# Editing a minibinder against a DUF5675 domain-containing protein

The target is a DUF5675 domain-containing protein from Gammaproteobacteria.

Target sequence: MLTLYRKYFPDRTESELTMPDGTKICFLERPDLNNIPFKSCIPEGVYIVDRDYTGQHQFYRLRDVEGRTDIEIHLANYVHQLAGCLAPCMKIVDGVGINSEAAMDILLEWFGDSSWILEITHELD

Starting binder sequence: MDLVEVMMKAMAQGPKSAEELQAQYEKYFPKLEDEEDKKIVEYKFGEAIKAVAKGDPNFKISRALQ

The predicted pose of the binder on its target:
């Protein structure tokens, strides 16, 4: 199980994931707007993540997200390109994700076609 | 129901031509008031149009809208 630590901003959410070898990648997400479809990031919790070869985005998909459908991990650089999905980035500068493709390649190298478990939470204090 | 959610769900329903998607967009887009809502819908509409133009049998419009 890997844990994604969120930091909430009024206009976005920036998150960090540490891979088992210590490699860090960021995620860009929508702001927390109480799980409003298309406008909010998804609820905190524990999700099973599957490799997904269907549709336009053929990377990863989260199972059973409360009140949402088709929540994916996919490439993006800007918050308005997201409607609830999570975009991996090598870093985030002024709310803009950098090198989303490189960050996705790290996930693909670690997990490939295997399902994995993602915990989404926030830092305490 | 929020107008962004209405537009997204309408675009995702059933098989659609590019003309049908464009007509739905033009009907509802002027009713959006929030600038961030406009950005979301404008971007995702563009992705939906591209998906329809490709005609990919493995593609669903609902997947392009997330």
């Amino acid at each position: 199980m890997l844990t994604l630590y969120r930091k909430y901003f009024p206009d976005r959410t920036e998150s960090e994931l540490t891979m088992p070898d210590g490699t860090k990648i960021c995620f860009l997400e929508r702001p927390d707007l109480n799980n409003i479809p298309f406008k909010s990031c998804i609820p905190e919790g524990v999700y099973i993540v599957d490799r997904d070869y269907t549709g336009q985005h053929q990377f990863y998909r989260l199972r059973d997200v409360e009140g949402r459908t088709d929540i994916e991990i996919h490439l993006a650089n800007y918050v308005h390109q997201l409607a609830g999905c999570l975009a991996p980035c090598m870093k985030i500068v002024d709310g803009v994700g950098i090198n989303s493709e490189a960050a996705m390649d790290i996930l693909l190298e670690w997990f490939g076609d295997s399902s994995w478990i993602l915990e989404i939470t926030h830092e305490l204090d | 129901m929020d107008l962004v959610e209405v537009m997204m769900k309408a675009m995702a329903q059933g098989p659609k031509s590019a003309e049908e998607l464009q007509a739905q967009y033009e009907k509802y887009f002027p009713k959006l008031e929030d600038e961030e809502d406009k950005k979301i819908v404008e971007y995702k509409f563009g992705e939906a149009i591209k998906a329809v133009a490709k005609g990919d049998p493995n593609f669903k419009i609902s997947r392009a809208l997330q």

All structures here are computed, and every verdict on binding is a prediction drawn from a modelled interface, not a measurement.

1. With the starting binder as the reference, what does N58Y do? The modelled interface is about as good as before. In a binder loop, N58 makes a backbone-to-backbone hydrogen bond with target G55, whereas tyrosine only grazes target G55, Q56 and Q58. The larger ring appears to find no snug site, and the reference stays.

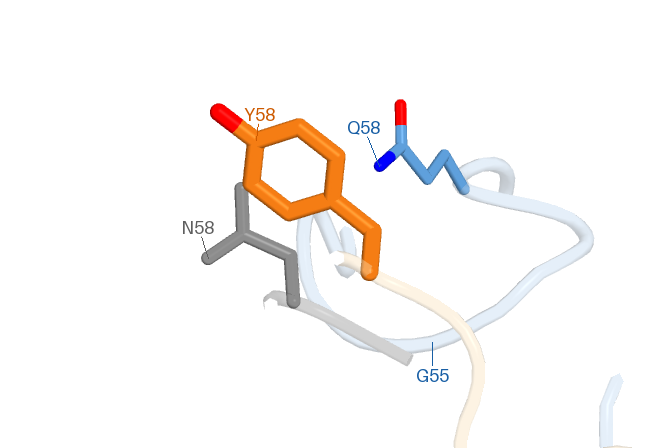
N58Y is shown near target G55 and Q58, with the old side chain in gray, the new one in orange and target residues in blue. Here and below, any dashes link polar atoms that lie close in one sampled model; the description keeps to bonds found in a majority of the models.

2. How does a candidate carrying both Y43W and K60Q fare? It comes out ahead in the prediction and becomes the reference. On binder helix 3, tryptophan lies against target H80 and Q81 as tyrosine did, perhaps covering them better with its broader ring. In the binder loop, K60 brushes target G55, while Q60 has no lasting partner. Binder L65 also gains contact with target F38, and binder Q66 trades a hydrogen bond to target T69 for one to R68. Neither edit can be credited separately.

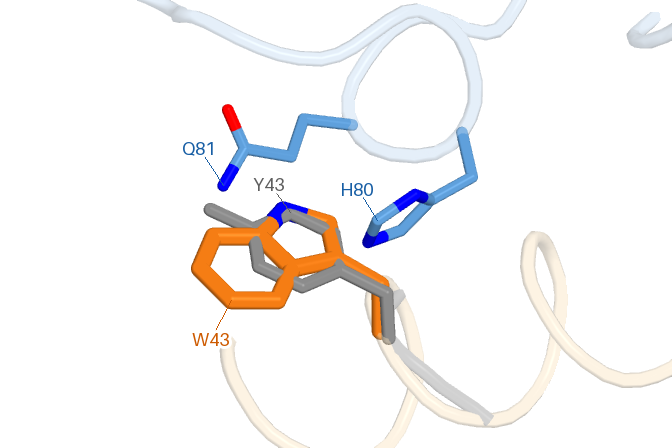
Y43W is shown with target H80 and Q81.

3. What follows from Q66I, at the binder's C-terminus? The modelled interaction gets weaker, so glutamine stays. Q66 touches target F38, D70, I71 and A83, hydrogen-bonds to R68 and pairs its backbone with that of A83. Isoleucine instead rests against target D70, I71, E72 and C85 without those hydrogen bonds. A purely nonpolar side chain probably suits this partly charged patch less well.

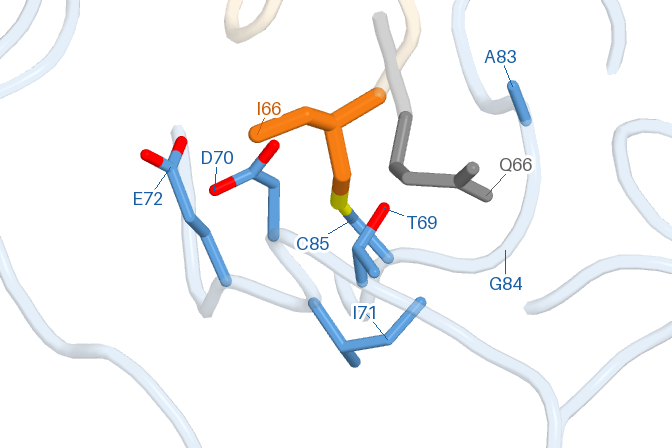
Q66I is shown among target T69, D70, I71, E72, A83, G84 and C85.

4. What is the effect of a larger ring in the binder loop, through F59W? The edit is predicted to destabilize the complex and is dropped. F59 leans on target Q56, but tryptophan keeps no steady hold on the target. Binder R63 also loses its salt bridge to target D70, and binder Q66 its hydrogen bond to target R68, suggesting that the bulk disturbs the neighboring C-terminal segment.

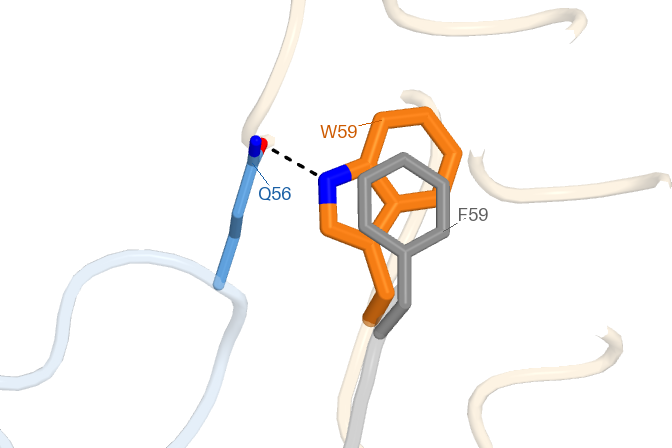
F59W is shown with target Q56.

5. Does adding a positive charge with N58K matter? The candidate comes out level in the prediction, leaving the reference in place. Binder N58 now only skims target G55, Q56 and Q58, and lysine is just as loosely placed beside target T54 and Q58. The charge finds no acidic partner, which may explain the indifference.

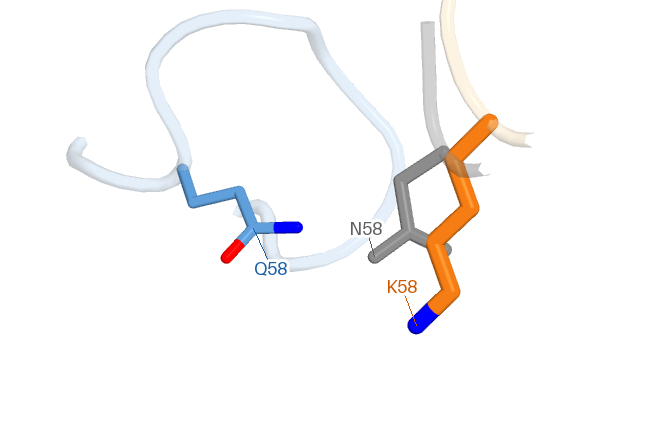
N58K is shown with target Q58.

6. What happens when F59Y adds a hydroxyl to the binder's ring? The modelled interaction keeps about the same strength, and F59 is retained. Tyrosine sits against target Q56 just as phenylalanine does, with no new hydrogen bond. A six-membered ring seems to fit where the bulkier tryptophan does not.

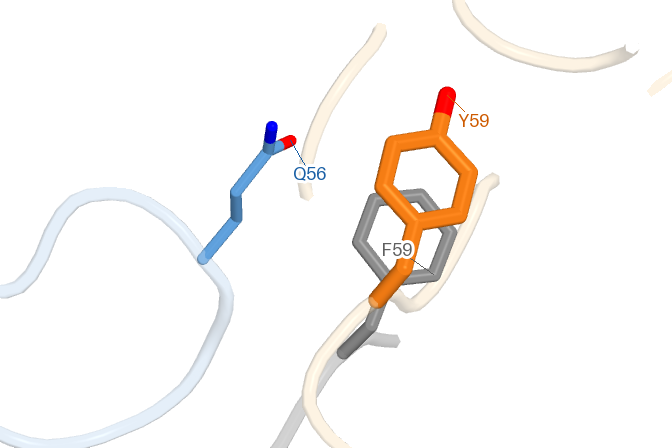
F59Y is shown with target Q56.

7. How does E5I, on binder helix 1, compare with the reference? The modelled interface deteriorates, and the edit is discarded. Glutamate lies along target P37 and F38, while isoleucine reaches only F38. Binder Q66 also loses its contacts with target F38, R68 and I71. Although proline and phenylalanine offer a nonpolar surface, reach and shape may matter more here than added hydrophobicity.

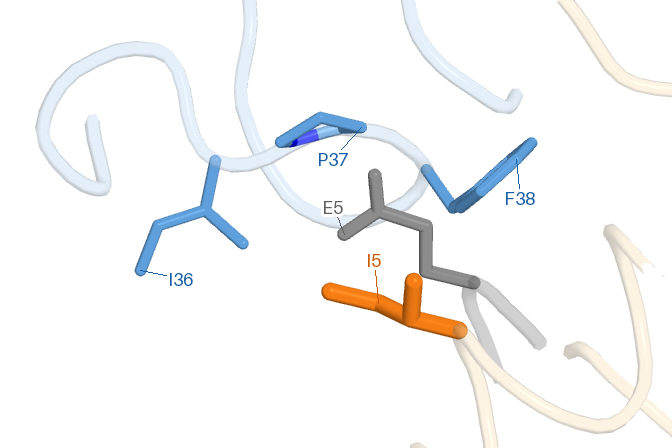
E5I is shown beside target I36, P37 and F38.

8. What comes of trimming a side chain on binder helix 3 with I40V? The modelled interface improves, making this candidate the reference. Isoleucine contacts target R30, whereas valine settles against target H80. Binder E36 now nestles against target R30, and binder Q66 gains backbone hydrogen bonds with target G84 and C85. The smaller residue plausibly lets the binder seat itself more comfortably.

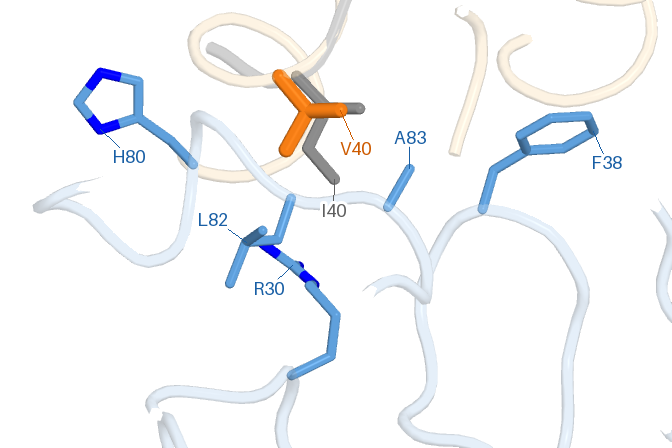
I40V is shown with target R30, F38, H80, L82 and A83.

9. Where does D37E, which lengthens an acid on binder helix 3, leave the design? It comes out behind in the prediction, so D37 remains. Either acid forms a salt bridge with target K39, but the candidate loses the close fit of binder E36 against target R30. The extra methylene may shift the local geometry, though the contacts offer only a partial explanation.

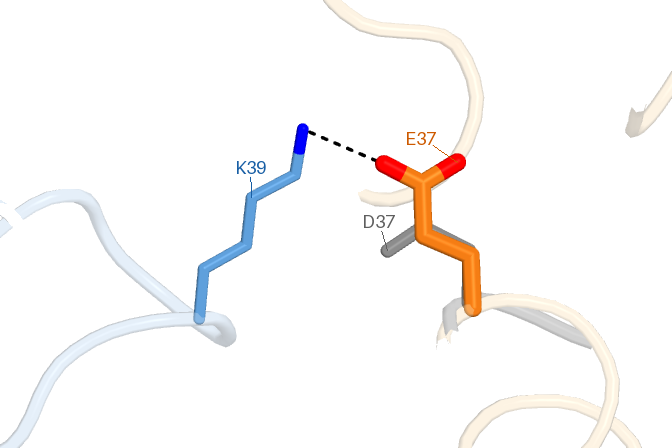
D37E is shown with target K39.

10. Does the branching of a binder helix 1 side chain matter in L3I? Predicted stability is essentially unchanged, and the reference stands. Neither leucine nor isoleucine touches the target consistently in this pose, so the exchange probably has little to act on.

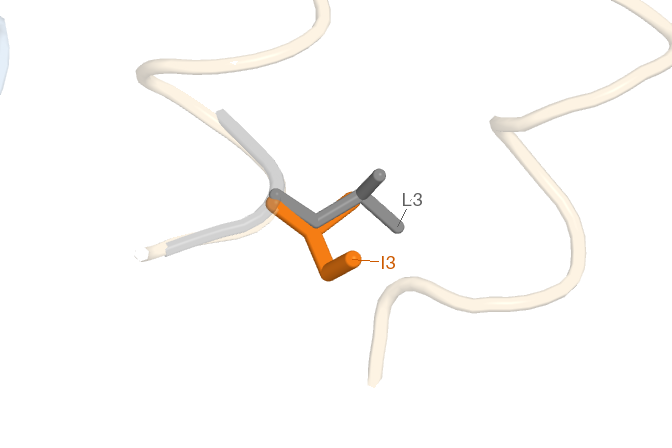
L3I is shown with no target residue near enough to draw.

11. What do M8I and R63N do together? The candidate falls far behind in the prediction and is set aside. In the reference, M8 on binder helix 1 rests on target F38. R63 on binder helix 4 forms salt bridges with target D52 and D70 and a hydrogen bond with T54, while lying near the like charge of target R61. The candidate cannot be placed reliably on the target, so there are no new contacts to interpret, and this result alone cannot assign blame to either edit.

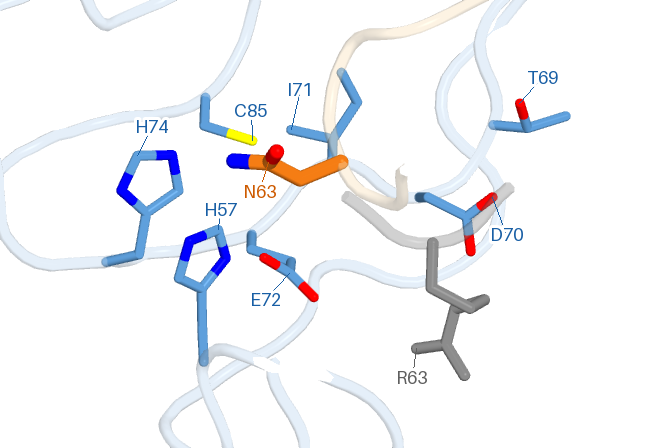
R63N, with the candidate overlaid on the reference's pose, is shown near target H57, T69, D70, I71, E72, H74 and C85.

12. What does R63N do by itself? The modelled interface holds roughly steady, and the reference keeps R63. Asparagine gives up the salt bridges but hydrogen-bonds to target T54 and R61, so turning a repulsive neighbor into a partner may offset the loss. The previous large setback therefore points to M8I, alone or in combination with R63N. A β-branched isoleucine may fit target F38 less well than flexible methionine.

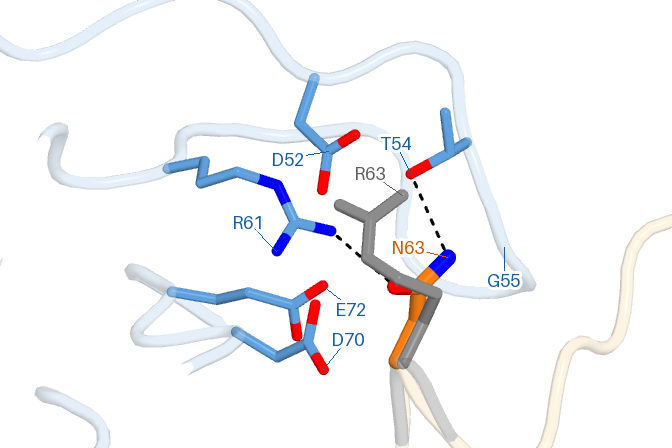
R63N is shown with target D52, T54, G55, R61, D70 and E72.

13. How does F59Y fare now that the binder carries V40? Again it is neither ahead nor behind in the prediction, and it is not adopted. Both rings meet target Q56. Binder N58 gains a backbone hydrogen bond with that same residue, without evident benefit.

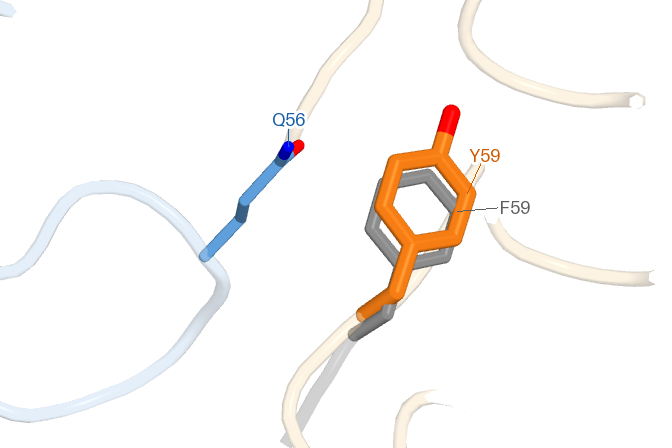
F59Y is shown beside target Q56.

14. What results from making binder helix 1 more polar with M11Q? The edit is predicted to stabilize the complex greatly, and the candidate becomes the reference. Methionine has no regular contact with the target, but glutamine lies against target F38. Binder L3 and M7 also reach that ring, and L3 meets target K39. Some contacts lapse, including binder E5 with target F38 and binder F59 with target Q56. The gain probably reflects helix 1 resettling around F38, beyond anything glutamine contributes directly.

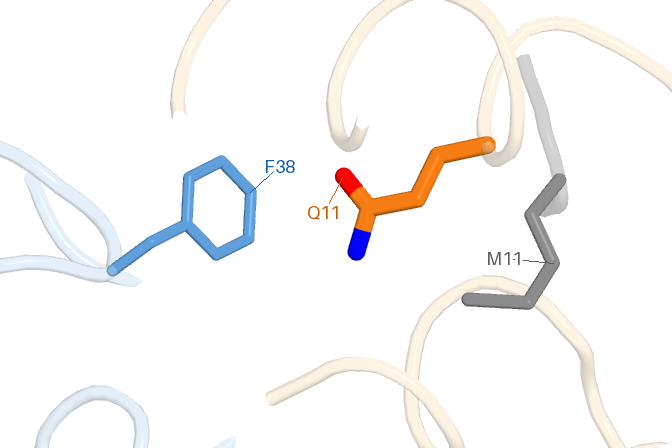
M11Q is shown with target F38.

15. With binder L3 now at the interface, what does L3I do? The modelled interaction is about as strong as before, so leucine stays. Isoleucine preserves the contacts with target F38 and K39, suggesting that either shape serves. Target K39 loses its salt bridge with binder D2 and its contact with binder V4, at no clear cost.

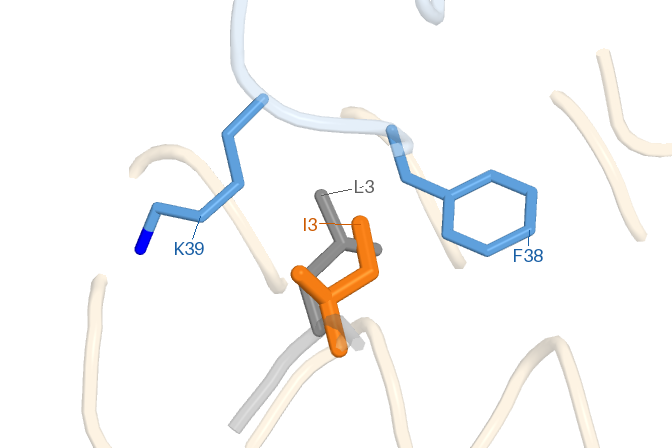
L3I is shown with target F38 and K39.

16. What is the consequence of removing a charge from binder helix 3 with D37S? The modelled interface deteriorates, and the edit is not kept. Aspartate forms a salt bridge with target K39, while the short, neutral serine finds no lasting contact. Together with D37E, this suggests that both charge and length matter at this position.

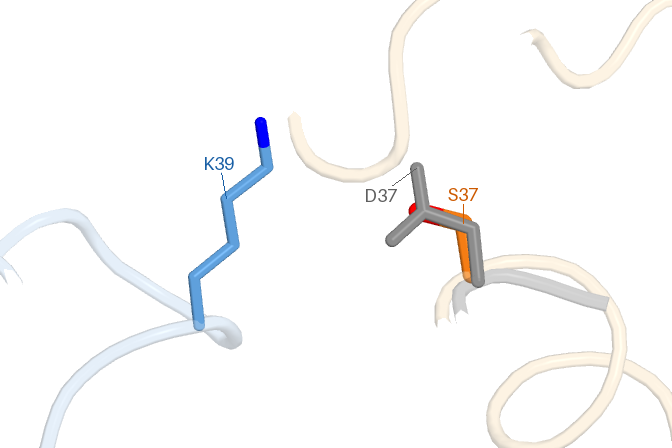
D37S is shown with target K39.

The best design overall carries M11Q, I40V, Y43W and K60Q. It comes out far ahead of the starting binder in the prediction, with a confidently modelled interface.

Final binder sequence: MDLVEVMMKAQAQGPKSAEELQAQYEKYFPKLEDEEDKKVVEWKFGEAIKAVAKGDPNFQISRALQ

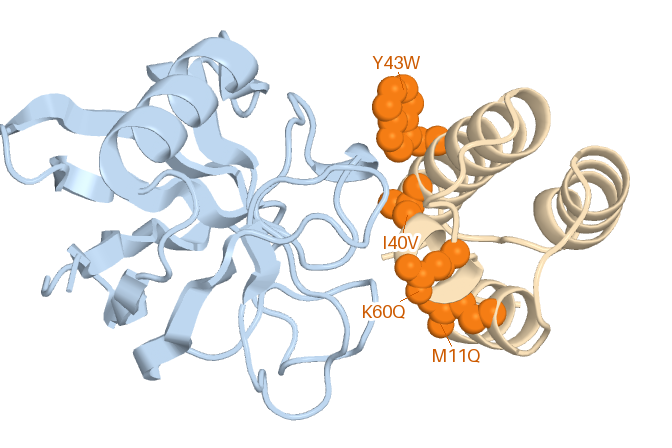
The whole final complex is shown with the target in pale blue, the binder in pale orange and the side chains that differ from the start as orange spheres.

Against this target, the predictions favor a binder whose helix 1 gathers around target F38, using nonpolar L3, M7 and M8 along with glutamine at position 11. On binder helix 3, they favor a small valine at position 40 against target H80 and an aspartate at position 37 paired with target K39. That helix also places aromatic W43 over target H80 and Q81, acidic E36 by target R30, and K44 at the backbone of target Q81, although the benefit of W43 is seen only together with Q60. At binder position 66, they prefer hydrogen-bonding glutamine to isoleucine.

There is latitude in the backgrounds tested: binder position 58 accepts tyrosine or lysine, 59 tyrosine, 3 isoleucine, and 63 asparagine despite the loss of arginine's salt bridges. The predictions disfavor tryptophan at binder position 59, a longer acid or serine at 37, and isoleucine at 5, at 66 and, at least alongside R63N, at 8.